The target was YxiS, from Bacillaceae.

Target sequence: MDHRSKEKEIIEKYQQDEKMMILAFAQWCINHDIDPVEVYSIAYPQQEENTLLKEAVASTVSKEESEEIPLSSLFAVFEIYGNEELAFALSEKVKSLK

Starting nanobody, numbered sequentially rather than by an antibody scheme: QVQLVESGGGSVQAGGSLRLSCAASGYISDFAIVGWFRQAPGKEREGVAALIVPPLMKYYADSVKGRFTVSLDNAKNTVYLQMNSLKPEDTALYYCAAAEGFSFEFFSEEPYDYWGQGTQVTVSA

Here is the predicted structure of the unmutated complex.
């Protein structure tokens, strides 16, 4: 795999992982009676409406229908893909619920 | 090129159970989504279950919620569909499908790059 193919592959994976990451984040929030839009807006206060987040929320199921998503798995995904803002906002929200 | 092979189909009476298997020539963990679809005679193919790899999320069509369970065995590189409380309307050819990229449309056929040949499930009254 040449250098240019590697770079394209990494970019495509990041984009796919962003959609999956946002869905996992949204479903985790729903499972814990947390508004994912609220937490997202704390992480990104200067951003307007996020269509990706809206799509993700629309794809969630109720907490009764969802299997448990380990919080550690969600944070690992945030760390791998460098989403410090969302990770911090979520961690602060989790601390407030203890 | 990835090949998917379903197995475990057969005939059962209503109320019975079957477990379908989907084996892949490539690693299941390399896909973003593994889905189960079914096609009843004279009907369009419909999604019934989806497994989103990591952090392992599972989604089901309303018609099968509470009765079907999708799962992954990484050691065997196999995805399963456990079907309980089977009904005659579950009679269909069942396909597994895999997508390399993630999509929110995981019950639609469009996101899926690879499809198995299908395994027949027949549920008698």
């Amino acid at each position: 795999m040449d250098h240019r193919s590697k770079e394209k592959e990494i970019i495509e994976k990041y984009q796919q992982d962003e959609k999956m990451m946002i869905l996992a984040f949204a479903q985790w929030c729903i499972n814990h009676d947390i508004d994912p839009v609220e937490v997202y807006s704390i992480a990104y206060p200067q951003q307007e409406e996020n269509t990706l987040l809206k799509e993700a929320v629309a794809s969630t199921v109720s907490k009764e229908e969802s299997e448990e998503i380990p919080l550690s798995s969600l944070f690992a995904v945030f760390e791998i893909y460098g989403n410090e803002e969302l990770a911090f906002a979520l961690s602060e929200k989790v601390k407030s619920l203890k | 090129q990835v090949q998917l092979v379903e197995s475990g189909g057969g005939s059962v009476q209503a109320g019975g159970s079957l477990r379908l298997s989907c084996a892949a020539s490539g690693y299941i963990s390399d896909f973003a989504i593994v889905g189960w679809f079914r096609q009843a005679p004279g009907k369009e193919r419909e999604g019934v279950a989806a497994l989103i790899v990591p952090p392992l999320m599972k989604y089901y069509a309303d018609s099968v919620k509470g009765r079907f369970t999708v799962s992954l065995d990484n050691a065997k590189n196999t995805v399963y569909l456990q079907m309980n409380s089977l009904k005659p309307e579950d009679t269909a050819l069942y396909y597994c499908a895999a997508a390399e990229g993630f999509s929110f449309e995981f019950f639609s056929e469009e996101p899926y790059d690879y499809w198995g040949q299908g395994t027949q499930v027949t549920v008698s009254a």

All complexes described here were computer models, and every binding outcome was predicted from them rather than measured.

Round 1 made K58->N in CDR2, and the mutation was predicted to be harmless. The lysine had formed a salt bridge with target E67, whereas the shorter, neutral asparagine only grazed target V61. The binder also shifted, losing some contacts of its M57 and Y59 while the backbone of its S29 and F31 formed hydrogen bonds to target K13. These changes may have offset each other. The starting design remained the reference, the best design so far.

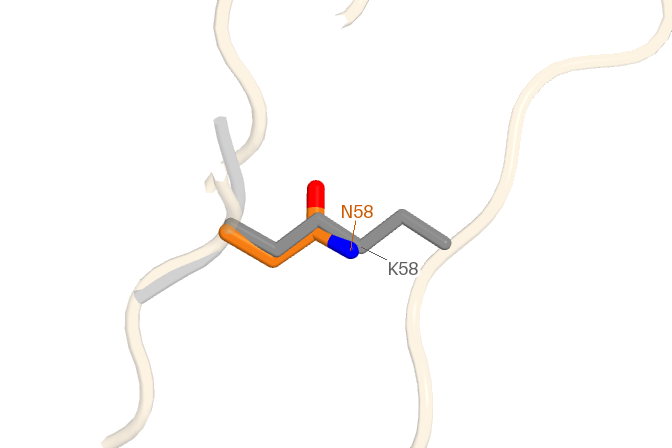
K58->N, with the old binder laid onto the new pose and no target residue near enough to draw; close-ups show old side chains in gray, new ones in orange and target residues in blue. Only one of the repeated predictions is pictured each time, with dashes for its possible hydrogen bonds; the text counts only contacts that most of the models share.

Round 2 tried Y59->E in CDR2, for a large predicted loss. The tyrosine had rested against target L23 and V61 and hydrogen-bonded to target Q27. With glutamate, the binder could not be placed reliably, probably because a charged carboxylate was a poor substitute for a ring on that nonpolar patch.

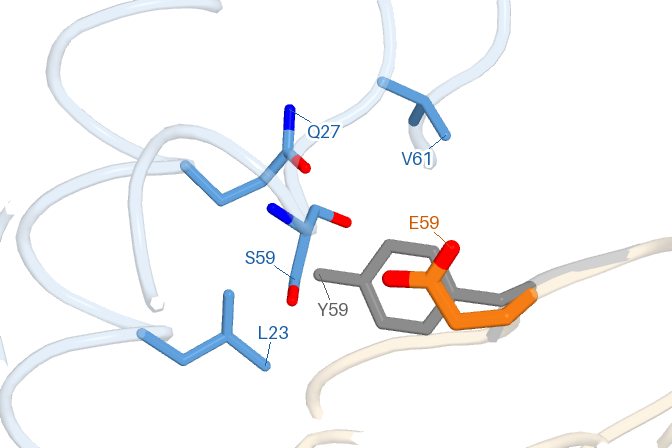
Y59->E laid onto the earlier pose, beside target L23, Q27, S59 and V61.

In round 3, P55->L in CDR2 was predicted to be helpful. Proline had touched target A24 and I69, while leucine met S73 and V77 on a target helix. Its longer, branched side chain plausibly reached surface that the compact proline ring could not cover. This variant became the reference.

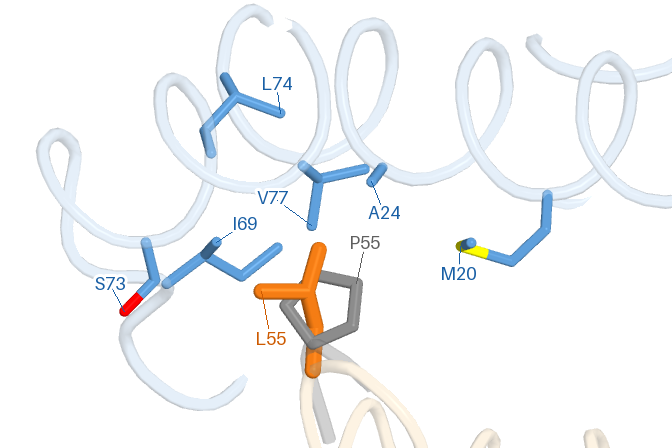
P55->L among target A24, I69, S73, L74 and V77.

Round 4 introduced G101->M in CDR3, and the predicted effect was neutral. Glycine had only brushed target Q16, and methionine lay along both E12 and Q16 of the target. The added contact brought no evident benefit, and the mutation was not kept.

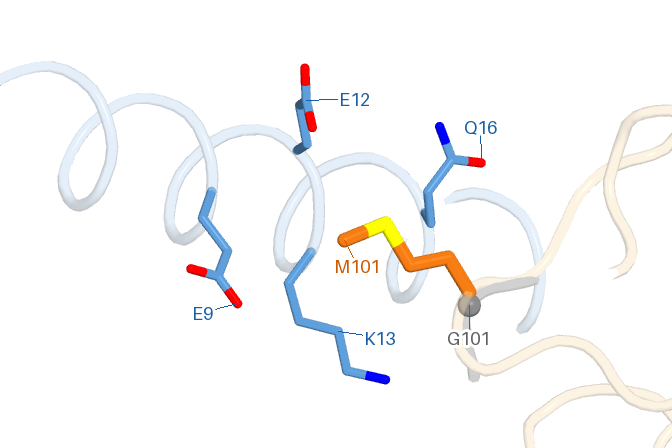
G101->M near target E9, E12, K13 and Q16.

The variant in round 5, P54->V in CDR2, was expected to be a weaker binder. Proline had sat against target M20, but valine met target Y14 in a shifted pose. Binder L55 left target V77, and binder Y59 lost both its contact with target L23 and its hydrogen bond to target Q27. New contacts elsewhere apparently did not compensate, and the reference stood.

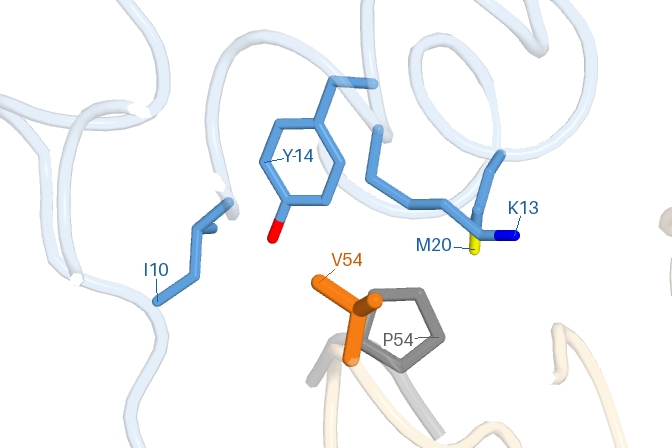
P54->V, with the old binder laid onto the new pose, near target I10, K13, Y14 and M20.

Round 6 tested G101->N, and the predicted effect was negative. Asparagine, like glycine, made only marginal contact with target Q16, so the contacts did not explain the result.

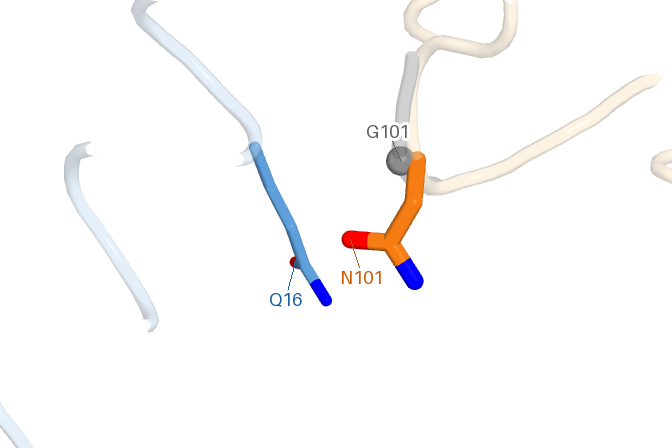
G101->N next to target Q16.

Round 7 combined L55->T + M57->R + Y112->L and was predicted to be very harmful. In the reference, binder L55 had covered target S73 and V77, binder M57 had lain against target L23, A24 and I69, and Y112 in CDR3 had lacked a steady partner. The variant gave no dependable complex. Putting a polar and a charged side chain on largely nonpolar surface was a likely cause, although no single mutation could be blamed.

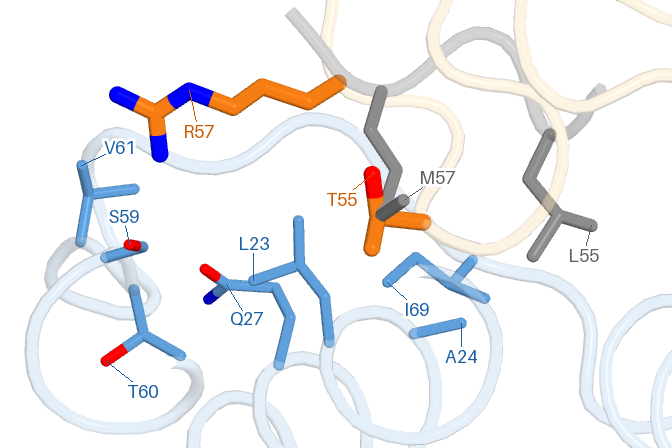
L55->T + M57->R, with target residues including L23, A24, Q27 and I69.

In round 8, M57->W brought a large predicted loss. Methionine had fitted among target L23, A24 and I69, but tryptophan left the binding arrangement uncertain. Both are hydrophobic, which suggested that this site needed a slim, flexible chain and had little room for a rigid double ring.

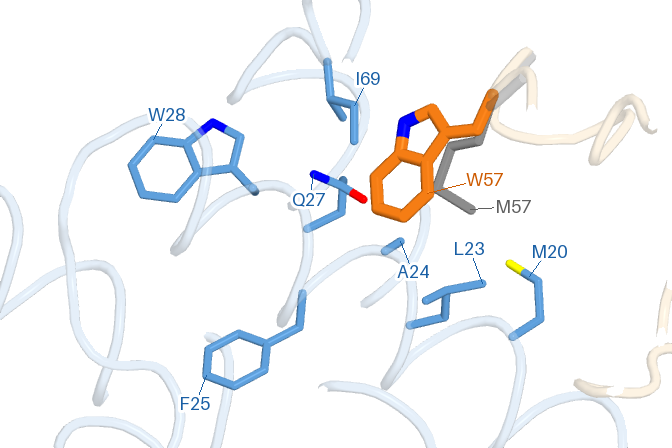
M57->W laid onto the earlier pose, among target residues including L23, A24, Q27 and I69.

Round 9 made K58->F, and the variant was expected to be a much weaker binder. Phenylalanine still touched target E67 but could not form the salt bridge. Its CDR2 neighbors gained some contacts, yet L55, M57 and Y59 lost target V77, A24 and L23, respectively. Since asparagine had removed the same charge harmlessly in the starting design, this disturbance may have mattered more than the missing bridge.

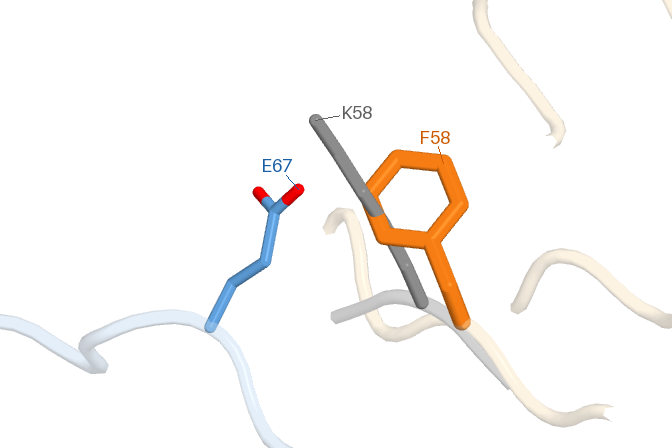
K58->F beside target E67.

Round 10 brought together G101->M + F104->I + F107->L in CDR3, for a predicted gain. Where glycine had skimmed target Q16, methionine spanned target E12, K13 and Q16. Binder F104 had contacted target K19, L52, E55 and A56, whereas isoleucine met target L23, E55 and S59. Binder position 107 had no steady contact before or after. G101->M alone had been neutral, so the gain presumably needed at least one of the other mutations, but their shares could not be separated. All three were carried into the new reference.

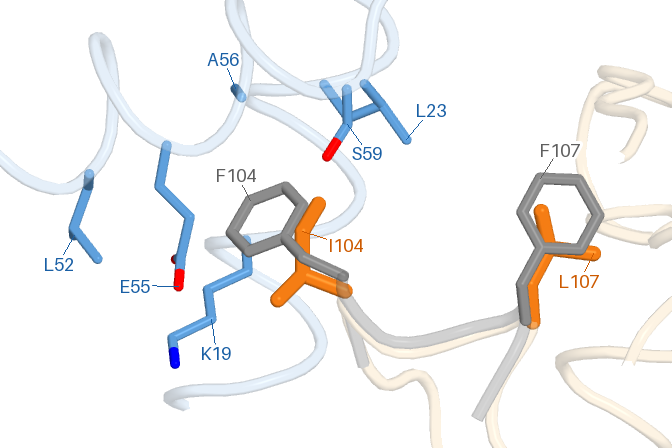
F104->I + F107->L, with target K19, L23, L52, E55, A56 and S59.

In round 11, M101->D was predicted to be harmful. Aspartate formed a salt bridge with target K13 but gave up methionine's broader contact with target E12, K13 and Q16. Such polar residues have hydrocarbon stems on which a nonpolar chain can lie. An exposed ion pair, particularly near the negative target E12, was probably worth less than that coverage.

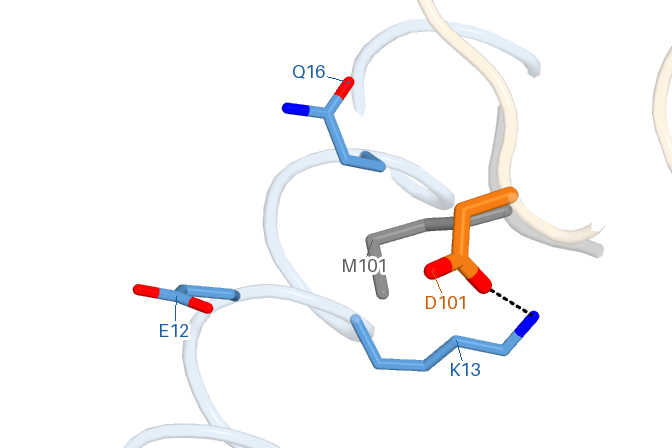
M101->D beside target E12, K13 and Q16.

Round 12 tried L55->S + K58->Y + M101->Q, and the predicted effect was strongly negative. The replaced residues had supplied contact with target S73, L74 and V77, the salt bridge to target E67, and coverage of target E12, K13 and Q16. No convincing complex emerged. Altering three contact sites at once may have removed too much support, but the individual costs were unknown.

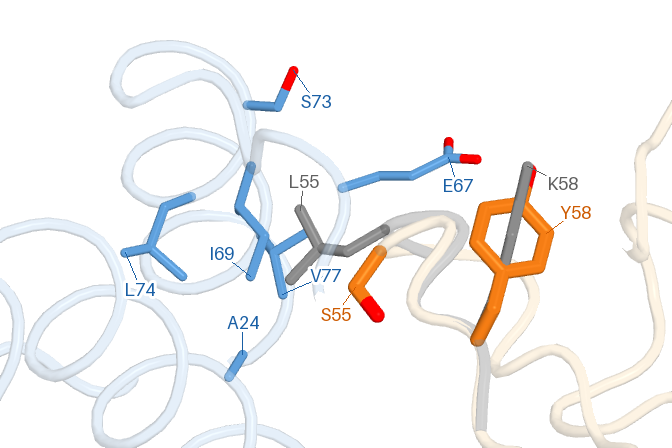
L55->S + K58->Y laid onto the earlier pose, near target E67, I69, S73, L74 and V77.

With F106->Y in CDR3, round 13 gave essentially no predicted change. Both rings leaned on target S59, and tyrosine added a hydrogen bond to that residue's backbone. A hydroxyl must give up water to make such a bond, which may have canceled the benefit. The reference kept F106.

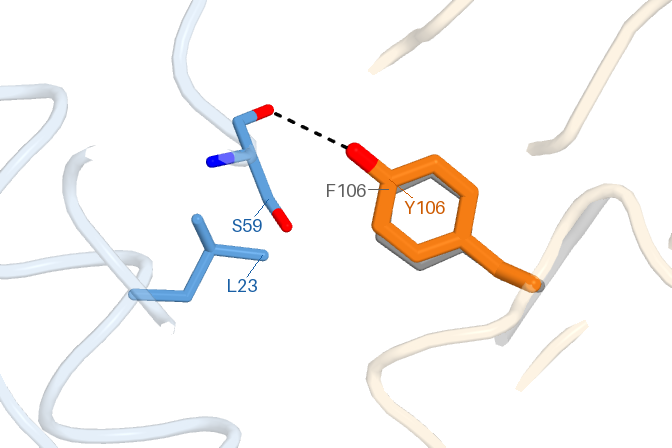
F106->Y near target L23 and S59.

Round 14 introduced F102->Q in CDR3, which was predicted to be very harmful. The phenylalanine had lain across Q16, K19, M20 and L23, successive turns of a target helix. With glutamine, the binder had no well-defined position. A flexible, polar amide presumably could not replace that broad hydrophobic face.

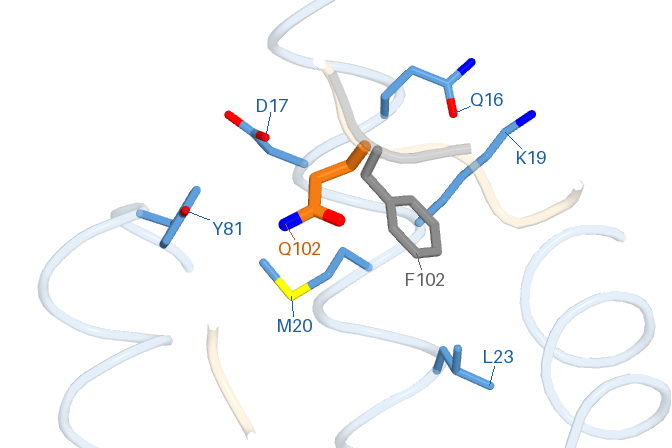
F102->Q laid onto the earlier pose, with target residues including Q16, K19, M20 and L23.

Round 15 returned to P54->V, and the variant was expected to be a stronger binder. Valine kept proline's contact with target M20, without the shift seen in round 5. The two backgrounds differed only by the three CDR3 mutations, which may have steadied the pose enough for valine to fit usefully, although the contacts alone did not explain its advantage. The same mutation could thus have opposite predicted effects in different backgrounds. V54 was adopted into the reference.

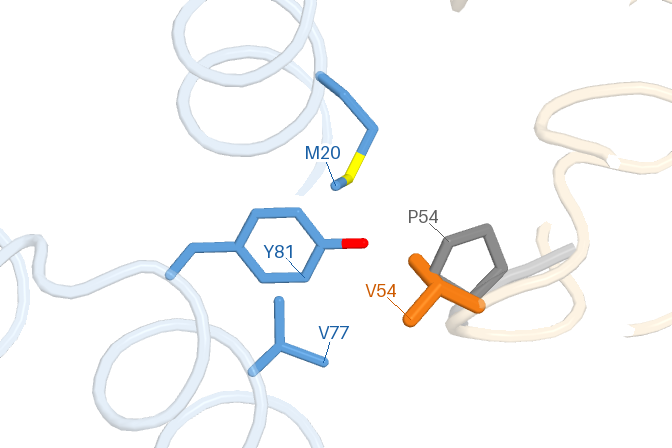
P54->V near target M20, V77 and Y81.

In round 16, F102->V produced a large predicted loss. Without the ring that had covered target Q16, K19, M20 and L23, no reliable binding arrangement was found. Valine is nonpolar but small, so this result and the glutamine result together suggested that the position needed size as well as hydrophobicity.

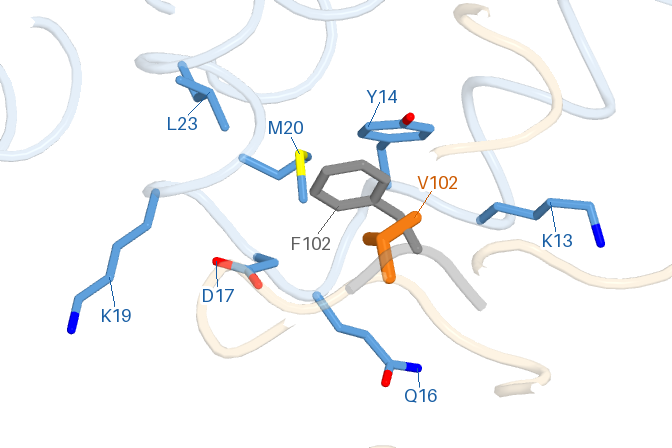
F102->V, with target residues including Q16, K19, M20 and L23.

Round 17 tested Y59->L, and the predicted effect was strongly negative. Leucine could in principle have suited target L23 and V61, but it lacked tyrosine's flat ring and could not hydrogen-bond to target Q27. As with glutamate, the complex was poorly defined. The site appeared to favor a nonpolar face and a polar tip in one residue.

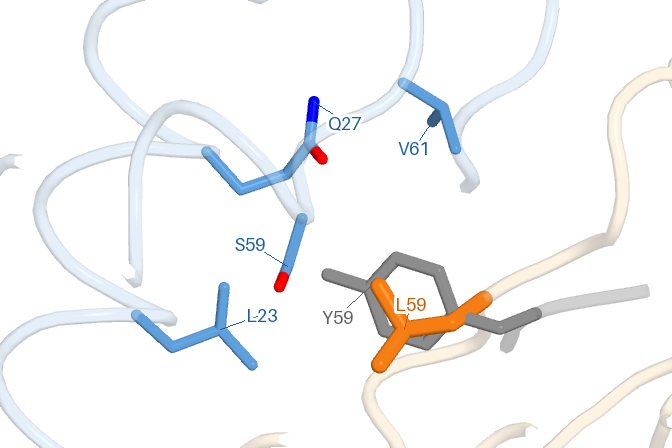
Y59->L beside target L23, Q27, S59 and V61.

The variant in round 18, I104->T, was expected to be a much weaker binder. Isoleucine had engaged target L23, E55 and S59, whereas threonine scarcely reached S59. Binder F106 also lost a contact with target L23. Threonine branches like isoleucine but is shorter and polar, so it probably left this small hydrophobic cluster underfilled.

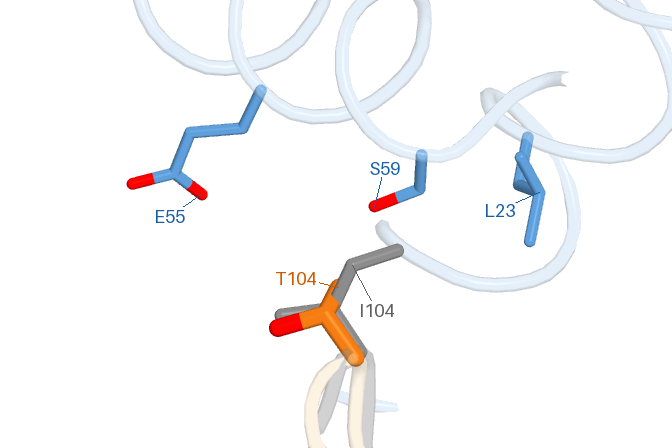
I104->T near target L23, E55 and S59.

Round 19 made L55->Y, for a large predicted loss. Leucine had sat against target S73, L74 and V77. Tyrosine lost L74 but added target M20, M21, A24 and I69, and binder M57 picked up target L23. The wider contact did not account for the outcome, though crowding or burial of the hydroxyl might have. The reference kept L55.

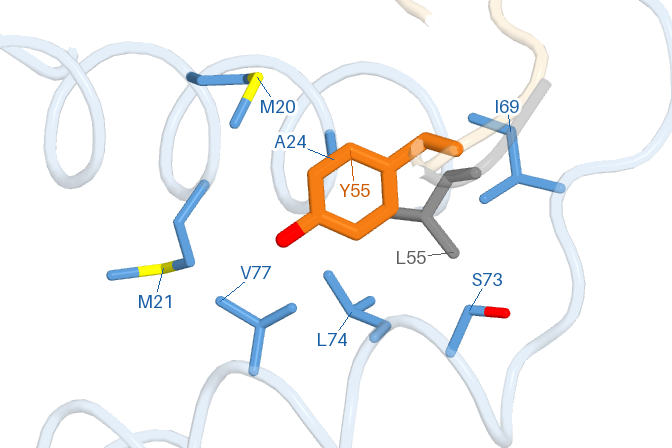
L55->Y among target M20, M21, A24, I69, S73, L74 and V77.

The best design overall was the reference from round 15, carrying P54->V + P55->L + G101->M + F104->I + F107->L. It was expected to be a much stronger binder than the starting nanobody, and its interface was modeled with confidence.

Final sequence: QVQLVESGGGSVQAGGSLRLSCAASGYISDFAIVGWFRQAPGKEREGVAALIVVLLMKYYADSVKGRFTVSLDNAKNTVYLQMNSLKPEDTALYYCAAAEMFSIEFLSEEPYDYWGQGTQVTVSA

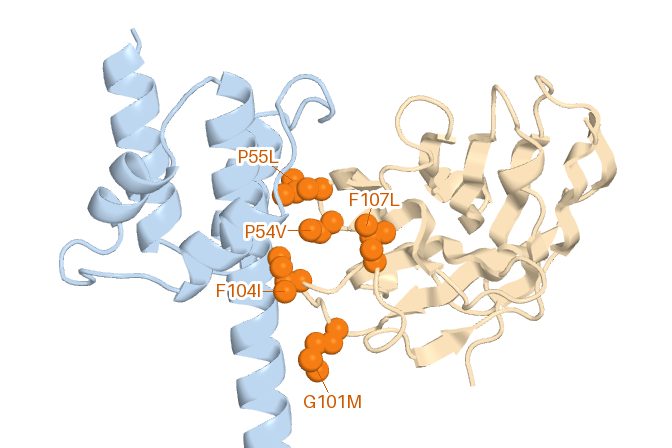
The whole final complex, with the target in pale blue, the binder in pale orange and the side chains that differ from the start as orange spheres.

Taken together, the predictions favored a binder that covered the target's helical surface around M20, L23 and A24 with well-sized hydrophobic side chains from CDR2 and CDR3. Two binder aromatics tolerated none of the replacements tried: Y59, which contacted target L23 and V61 and hydrogen-bonded to target Q27, and F102, which spanned target Q16, K19, M20 and L23. Around them, the predictions preferred medium-sized nonpolar residues: leucine at binder position 55 against target S73, L74 and V77, methionine at 57 against target A24 and I69, and isoleucine at 104 against target L23, E55 and S59. Methionine at 101 fared better than aspartate, although it gave no gain alone, and valine at 54 was favored only after CDR3 had changed.

Binder K58 and framework K65 formed salt bridges with target E67 and E65, respectively, but the first was dispensable in one background and the second was never tested. Binder position 106 accepted either phenylalanine or tyrosine. The predictions argued against shrinking the two key aromatics, putting small polar or charged residues at the hydrophobic contacts, and placing bulky rings at binder positions 55, 57 or 58. An extra contact, hydrogen bond or salt bridge was not in itself enough for a predicted gain.